The target is a TonB C-terminal domain-containing protein from Polaribacter.

Target sequence: MKKLSIVLVISLMTVFSSFANNNDDKVKEEVNNKLRNKIENLLGDYQNILDNSEEKTSVKFLINRKGEIIVLSVNTNKQNIANYIKTKLNYKRTAIKNVKFLKAYTLPIKFVKE

Starting antibody Fv, numbered sequentially along each chain: VH: QVQLQQSGAELVKPGASVKLSCKASGYTFTDANMYWVKQRPGQGLEWIGEIETFFGFTNFNEKFKSKATLTVDKSSSTAYMQLSSLTSEDSAVYYCTRPDNDDYWGQGTLVTVSA VL: DIQMTQSPASLSVSVGETVTITCRASENVEDTLAWYQQKQGKSPQLLVYAISELDDGVPSRFSGSGSGTQYSLKINSLQSEDFGSYYCQHHYENLLTFGGGTKLEIK

Co-folded model of the target and the binder:
């Protein structure tokens, strides 16, 4: 019985940018969506690390030139949640086109207990 | 096009508080953290802190932990910094910046603390 | 606590000269070292990130290098628009630190 509820923030893109920015905006949105989906799959079934009905956190990470996730920080005061996220994400390869190497990404995460 | 528009200059008395704003446009506000930087006249850059814009998590330079409070209003895509118990040492230009993904800076807000 | 020591604090040079600015960290830093340029009266702008990667639109006369505790920004064939202040910056975990800055002045 899988009780996985991850609240991953989907960016709302405005489309009022110039002609040159419209294609860049679509590429950035696609990359963000693919990163979110990859990270959700990597985190897997987290139910056994939750004490509360929900846990809010965020992860700051970069992608190295090998395409691997490198976790820079996790916003939590709960060490077990930070360790879980680091264990699941660090050095995992992504095959995501157009990702910017060596620049930080931030992903808010909400774990929800079933 | 990404723009960080900061509030106008402030002239305030010692002991007062001031709340500075940084309105973001041209990107999804909750996709990136917002950072605040202090620069005294003729001096270098000092990092104050950062705020994660979706849930509101903050991290501070220890020097500023009791001086600054960071908040956001997601509905207006605006970040705020409140500076409390102002002294002459707080007279500076304050920048908001978004370095994640692509680097952008606000134009700066001058705060002058004068009796 | 990582401390960033930048040298020189100021430098008077002529257009066409080659300039090297150094930044020393108190500990080994990872691939998070950046260089910022600030022209008089303007906001800072990113030049170099991840030690040696030029930001978009930055001229190739700028280059970053280094490893461990010592890093450099080099400006080949200085142009008049390059005068201003330069800051190294380290960002890892929840710590962000700027170097003290280098003011580059026209001779």
């Amino acid at each position: 019985m899988k009780k996985l509820s991850i609240v991953l923030v989907i960016s709302l893109m405005t489309v009022f940018s110039s002609f040159a920015n419209n294609n860049d905006d679509k590429v950035k949105e696609e990359v963000n969506n693919k990163l979110r989906n990859k990270i959700e799959n990597l985190l897997g079934d987290y139910q056994n690390i939750l004490d509360n009905s929900e846990e809010k956190t965020s992860v700051k990470f970069l992608i190295n030139r090998k395409g691997e996730i490198i976790v820079l920080s996790v916003n939590t005061n709960k060490q077990n949640i930070a360790n879980y996220i680091k264990t699941k994400l660090n050095y995992k390869r992504t095959a995501i086109k157009n990702v910017k190497f060596l620049k930080a990404y931030t992903l808010p995460i909400k774990f929800v207990k079933e | 096009q990404v723009q960080l528009q900061q509030s106008g200059a402030e002239l305030v008395k010692p002991g007062a508080s001031v709340k500075l704003s940084c309105k973001a446009s041209g990107y999804t506000f909750t996709d990136a953290n917002m950072y605040w930087v202090k620069q005294r006249p003729g001096q270098g850059l000092e990092w104050i802190g950062e705020i994660e814009t979706f849930f509101g998590f903050t991290n501070f330079n220890e020097k500023f932990k009791s001086k600054a409070t960071l908040t956001v209003d997601k509905s207006s895509s605006t970040a705020y910094m409140q500076l409390s118990s102002l002294t002459s040492e707080d007279s500076a230009v304050y920048y908001c910046t978004r370095p994640d993904n692509d680097d952008y800076w606000g134009q700066g807000t001058l705060v002058t603390v004068s009796a | 606590d990582i401390q960033m020591t930048q040298s020189p604090a100021s430098l008077s040079v002529s257009v066409g000269e080659t300039v090297t600015i150094t930044c020393r960290a108190s500990e080994n830093v990872e691939d998070t070292l950046a260089w910022y340029q600030q022209k008089q009266g303007k906001s800072p702008q990113l030049l170099v990130y991840a030690i040696s990667e030029l930001d978009d639109g930055v001229p190739s006369r700028f280059s970053g290098s280094g490893s461990g505790t010592q890093y450099s920004l080099k400006i080949n064939s200085l142009q008049s628009e390059d005068f201003g202040s330069y800051y190294c910056q380290h960002h890892y975990e929840n710590l962000l630190t700027f170097g003290g800055g280098t003011k580059l002045e026209i001779k």

Every structure and binding outcome here is computed; none has been measured.

## Mutant 1

With the starting design as the template, is predicted binding worse or better with VH T to I at position 28 and E to L at position 52?

Result: Much worse. In the template, VH T28 rests against target S11 and VH E52 against target S58. Greasier side chains may suit these serines poorly, but the mutant cannot be placed reliably, so the cause is uncertain.

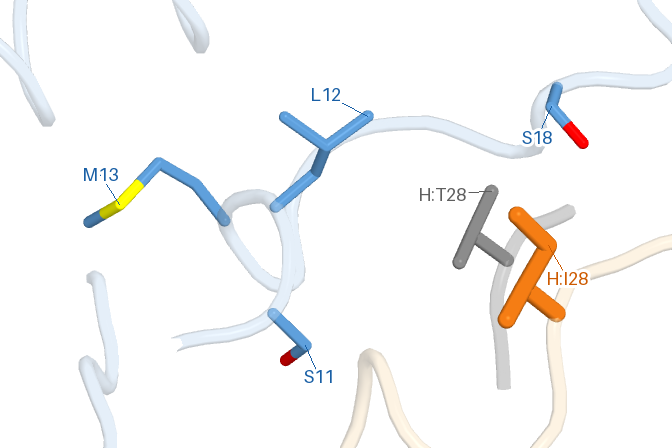
VH T to I at position 28, with the old side chain gray, the new one orange, and target S11, L12, M13 and S18 blue. In every panel, a dashed line is a polar contact in that particular model; the text goes by what most predictions agree on, which may be fewer bonds.

## Mutant 2

After VH F to Y at position 57, D to P at 100 and N to K at 101, plus VL D to E at 56, how well is this binder expected to bind?

Result: Probably far less well, with no dependable pose. The backbone of VH N101 hydrogen-bonds to target K103 in the template. Proline could distort this CDR-H3 loop, and lysine could be repelled by the target's lysines, though neither effect is isolated.

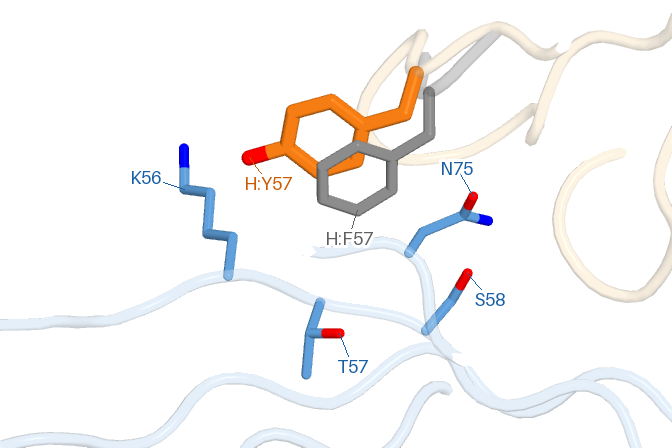
VH F to Y at position 57, overlaid on the template's pose, with target K56, T57, S58 and N75.

## Mutant 3

Does VL H to N at position 91 weaken predicted binding?

Result: Yes, greatly, and the pose becomes uncertain. VL H91 hydrogen-bonds to target K60. The shorter asparagine may miss a contact that this template depends on.

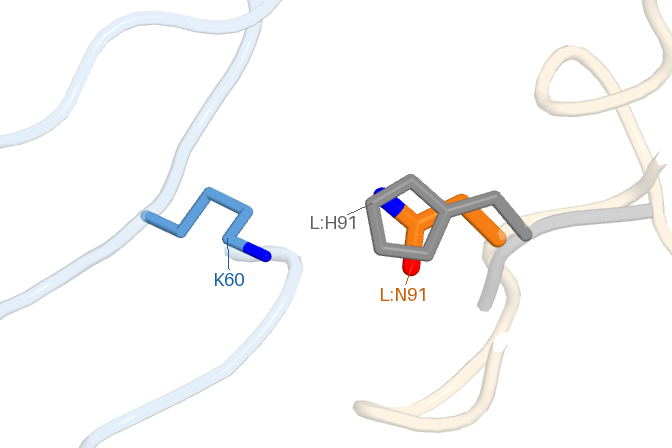
VL H to N at position 91, with target K60.

## Mutant 4

Is modelled binding worse or better with VH F to T at position 57 and VL E to F at 93?

Result: Much worse, with no clear placement. VH F57 lies against target K56, T57 and N75, a surface that threonine may be too small to cover. VL E93 only grazes the target, but a bulky ring there could also be responsible.

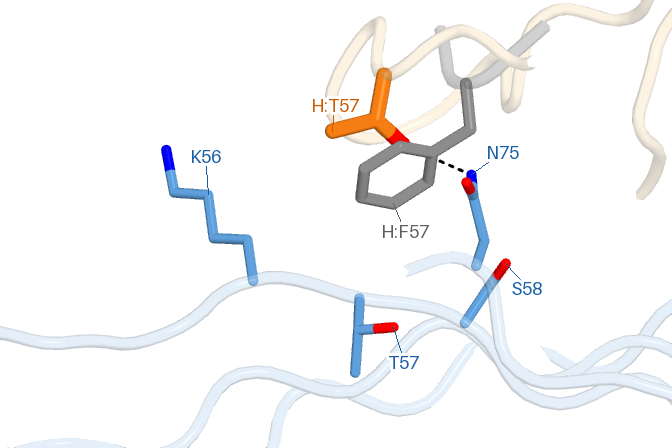
VH F to T at position 57, with target K56, T57, S58 and N75.

## Mutant 5

After VH N to L at position 101, how well is this binder predicted to bind?

Result: Probably better than before, and this mutant becomes the template. Leucine keeps the backbone hydrogen bond to target K103, adds one to the backbone of A104, and nestles against Y105. VL E93 also gains a backbone hydrogen bond with target L72. A nonpolar side chain beside the tyrosine ring plausibly helps seat the loop.

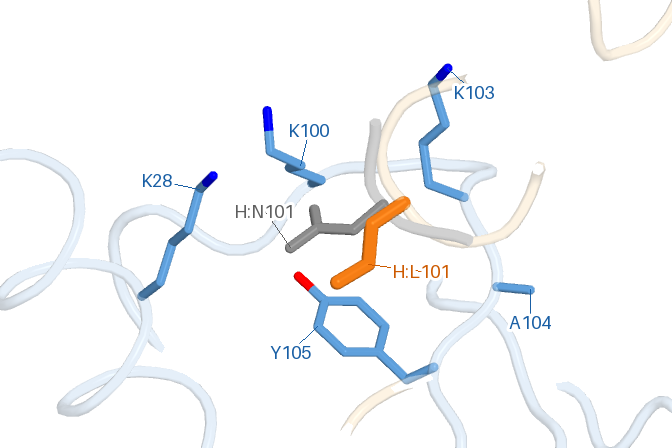
VH N to L at position 101, with target K28, K100, K103, A104 and Y105.

## Mutant 6

Do VH E to R at position 50 and N to F at 59 weaken predicted binding?

Result: Yes, severely, leaving no reliable pose. VH E50 forms a salt bridge with target K60, and VH N59 hydrogen-bonds to target N75. Arginine would turn attraction into repulsion, and the phenylalanine ring cannot replace that hydrogen bond. Either could explain the drop.

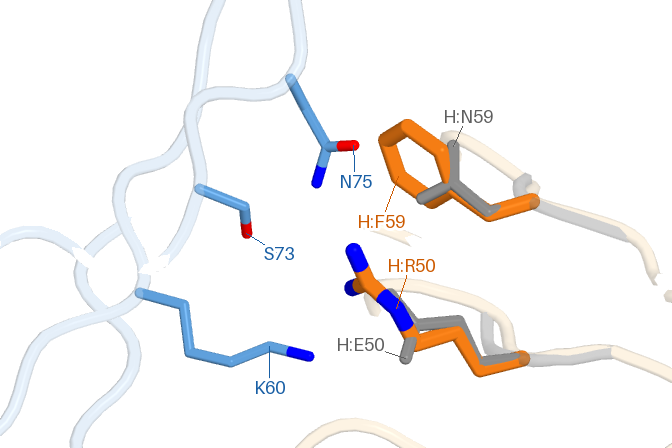
VH E to R at position 50 and N to F at 59, overlaid on the template's pose, with target K60, S73 and N75.

## Mutant 7

Is predicted binding worse or better with VH G to D at position 56 and VL D to E at 55?

Result: Better, and both mutations join the template. VL position 55 forms a salt bridge with target K103 before and after, while VH position 56 has no lasting contact in either form. The contacts do not explain the gain.

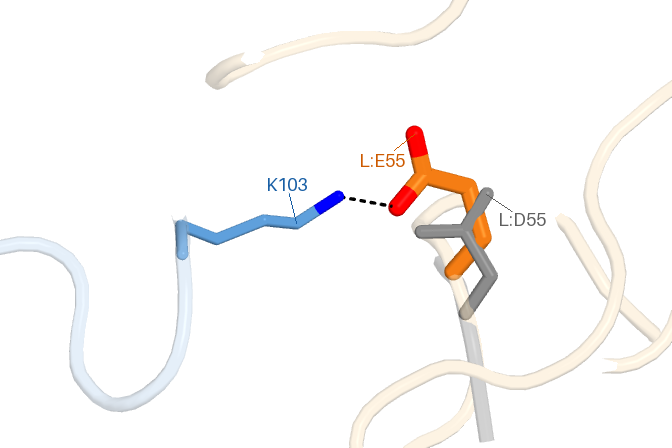
VL D to E at position 55, with target K103.

## Mutant 8

After VH F to L at position 55, plus VL D to N at 31, H to Y at 91 and Y to F at 92, how well is this binder expected to bind?

Result: Probably far less well, and its placement is unresolved. VH F55 sits against target K56, P108 and I109, where leucine offers less surface. The VL mutations also alter contacts with target K60 and L72, so the cause remains open.

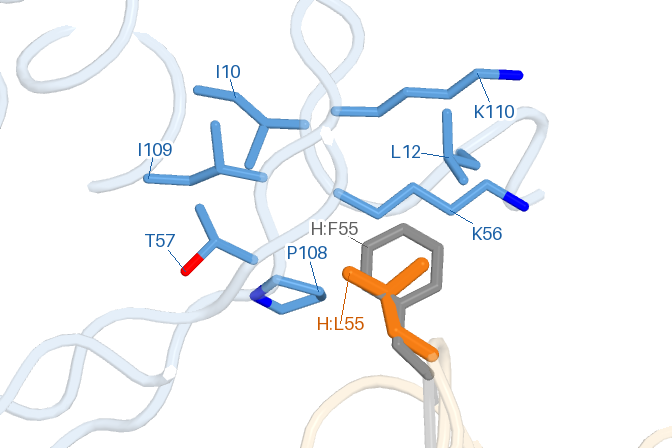
VH F to L at position 55, with target residues including K56, P108 and I109.

## Mutant 9

Does VH D to E at position 100 weaken predicted binding?

Result: Yes. The longer acid trades packing against target A104 for a hydrogen bond to T106, and VL Y92 loses touch with target L72. In this template, the new bond apparently fails to repay the lost packing.

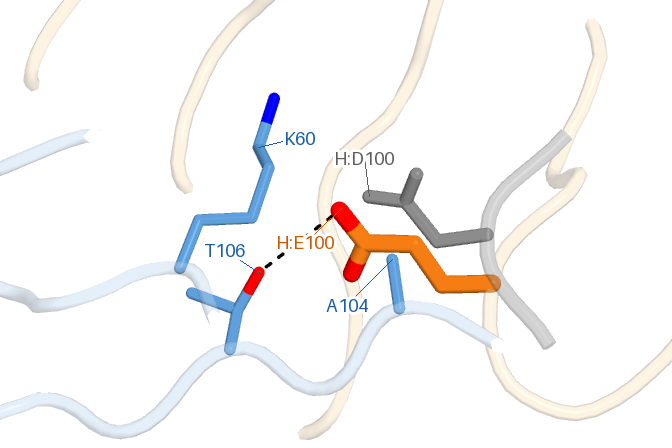
VH D to E at position 100, with target K60, A104 and T106.

## Mutant 10

Is modelled binding worse or better when VH D to E at position 100 comes with VL Y to I at 92?

Result: Worse. VH E100 again exchanges target A104 for T106, and VL I92 does not keep the tyrosine's contact with target L72. Isoleucine offers no evident rescue.

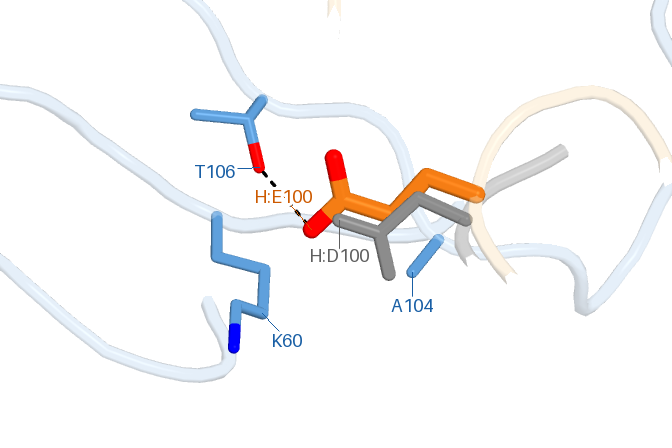
VH D to E at position 100, with target K60, A104 and T106.

## Mutant 11

After VH F to L at position 57, plus VL D to I at 31, H to N at 91 and E to N at 93, how well is this binder predicted to bind?

Result: Probably better than before, and the whole set enters the template. VL I31 makes a new hydrophobic contact with target L62. VL N93 gives up a salt bridge to target K86 but keeps its backbone bond to L72, and both it and VL N94 gain backbone hydrogen bonds to target S73. VH L57 still touches target K56 and T57, VH F55 now reaches target K110, and VH D100 shifts from target A104 to T106.

VL N91 loses the hydrogen bond to target K60. That mutation was damaging alone, so the new contacts may compensate for it.

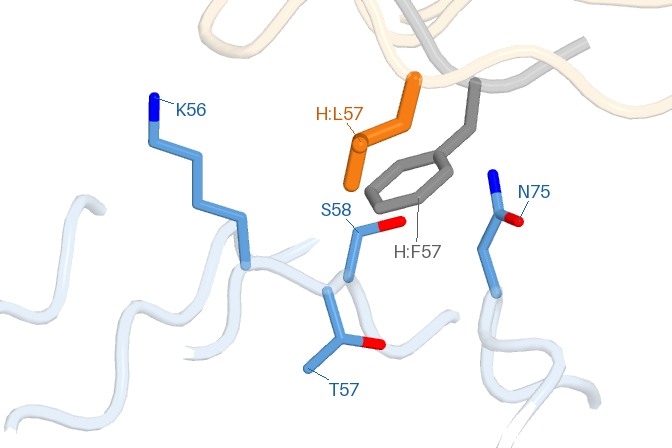
VH F to L at position 57, with target K56, T57, S58 and N75.

## Mutant 12

Do VH F to T at position 55 and VL N to L at 94 weaken predicted binding?

Result: Yes, greatly. VH T55 keeps target P108 and makes a backbone hydrogen bond to K56, but loses I109 and K110. VL L94 replaces hydrogen bonds to target S73 and V74 with simple packing, and VL N93 loses its bond to S73. New hydrogen bonds from VH E52 to target S58 and N75 seem insufficient to offset this.

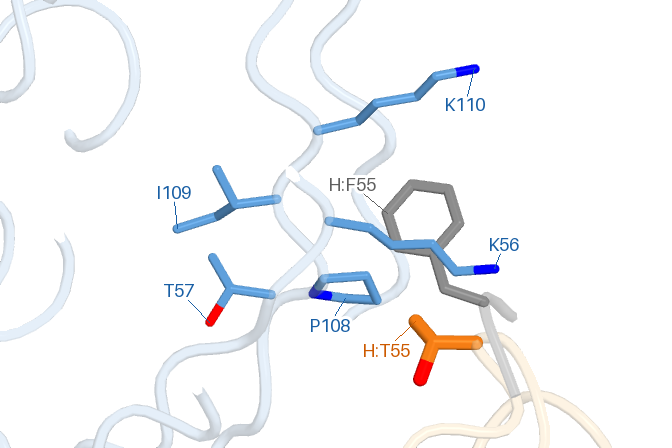
VH F to T at position 55, with target K56, T57, P108, I109 and K110.

## Mutant 13

Is predicted binding worse or better with VH Y to T at position 35, F to D at 55 and Y to T at 104, plus VL Y to L at 49?

Result: Much worse, without a trustworthy pose. The mutations remove rings that worked at separate sites: VH Y35 hydrogen-bonded to target K60, VH F55 covered the patch around target P108, and VL Y49 lay against target L102 and K103. Their shares of the loss cannot be separated.

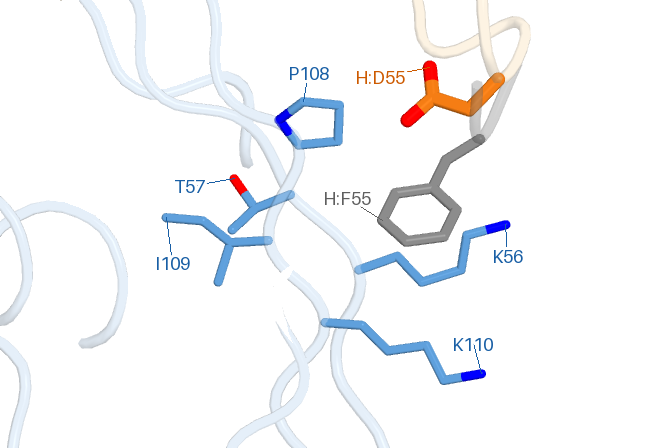
VH F to D at position 55, with target K56, T57, P108, I109 and K110.

## Mutant 14

After VH D to G at position 31 and D to E at 100, plus VL N to D at 91 and L to T at 95, how well is this binder expected to bind?

Result: Probably about as well as before, so the template stays. VL D91 gains a salt bridge with target K60, while VH G31 loses contact with target L12 and M13; these effects may cancel. VH position 100 bonds to target T106 with either acid, and VL position 95 stays out of steady contact.

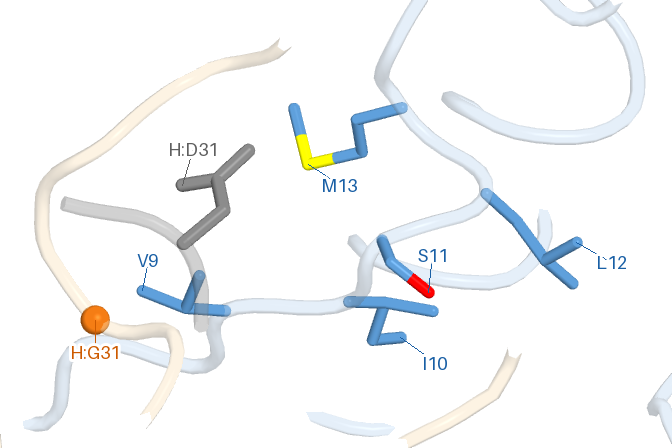
VH D to G at position 31, with target V9, I10, S11, L12 and M13.

## Mutant 15

Does VL Y to I at position 92 weaken predicted binding?

Result: No, it is essentially unchanged, and the template keeps tyrosine. Isoleucine only brushes target L72, where the ring made firmer contact, and VH D31 loses target M13. Neither contact seems essential here.

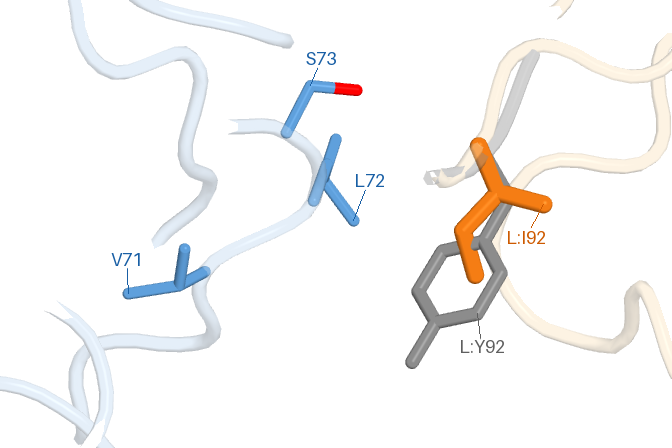
VL Y to I at position 92, with target V71, L72 and S73.

## Mutant 16

Is modelled binding worse or better with VH A to H at position 32, F to V at 54, P to M at 99 and D to E at 100?

Result: Better, making this the new template. VH H32 hydrogen-bonds to target K28, which alanine's side chain could not do. VH V54 keeps target P108 but releases V9, VH M99 skims target A104, and VH E100 retains the bond to target T106. VH L101 adds packing against target K100. The gain comes despite VH R98 nearing the like-charged target K28, and cannot be assigned to one mutation.

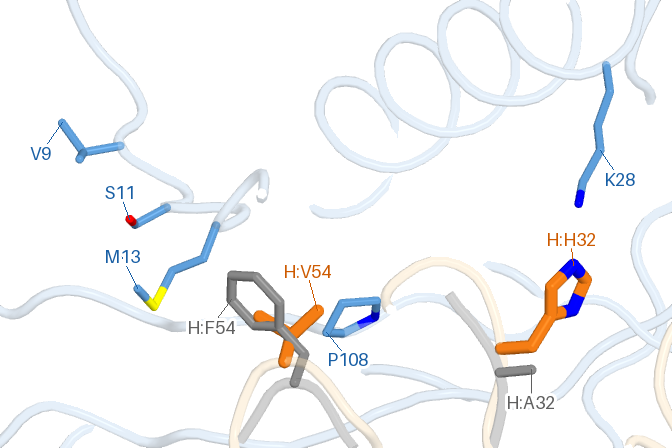
VH F to V at position 54 and A to H at 32, with target V9, S11, M13, K28 and P108.

## Mutant 17

After VH D to Q at position 31, how well is this binder predicted to bind?

Result: Probably about as well as before, so the mutation is not kept. Aspartate lightly touches target K28, N32 and T106, whereas glutamine hydrogen-bonds to target E29. A bond at the interface's edge may add little over bonding to water.

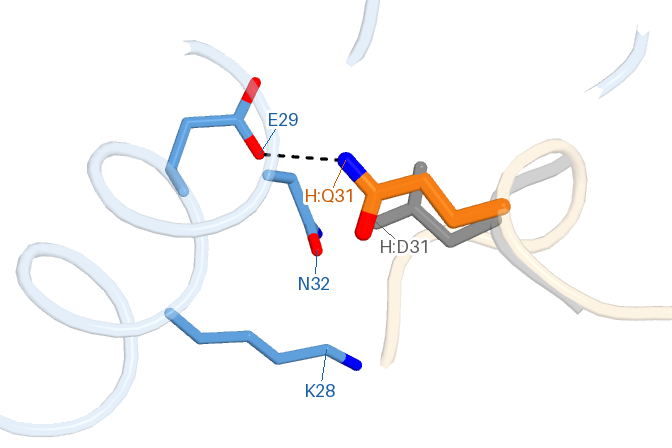
VH D to Q at position 31, with target K28, E29 and N32.

## What this target wants

The best design is mutant 16, predicted to bind far better than the starting design, with a confidently modelled interface.

Final sequence: VH: QVQLQQSGAELVKPGASVKLSCKASGYTFTDHNMYWVKQRPGQGLEWIGEIETVFDLTNFNEKFKSKATLTVDKSSSTAYMQLSSLTSEDSAVYYCTRMELDDYWGQGTLVTVSA VL: DIQMTQSPASLSVSVGETVTITCRASENVEITLAWYQQKQGKSPQLLVYAISELEDGVPSRFSGSGSGTQYSLKINSLQSEDFGSYYCQHNYNNLLTFGGGTKLEIK

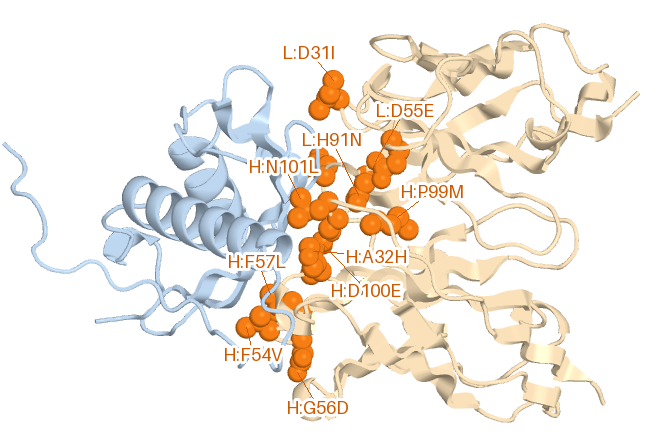
The final complex, with the target pale blue, the binder pale orange, and side chains that differ from the start as orange spheres.

The predictions favor acidic and hydrogen-bonding partners for the target's basic residues. VH E50 and Y35 meet target K60, VH D102 meets K100, VH H32 meets K28, VL E55 meets K103, and VL E53 meets R65.

They also favor nonpolar surface between these polar contacts. The clearest case is VH L101 against target Y105. VH F55 covers target P108 and I109, VL I31 meets target L62, and VL Y49 lies on target L102. Along the target strand from L72 to V74, VL N93 and N94 supply hydrogen bonds, largely through backbone atoms.

The models argue against shrinking VH F55 or placing positive charge at VH position 50 or 101, although these were tried only alongside other mutations. VH position 31 and VL position 92 look more tolerant. Context matters too: VL N91 and VH E100 each lower predicted binding when introduced alone, yet both belong to the best design.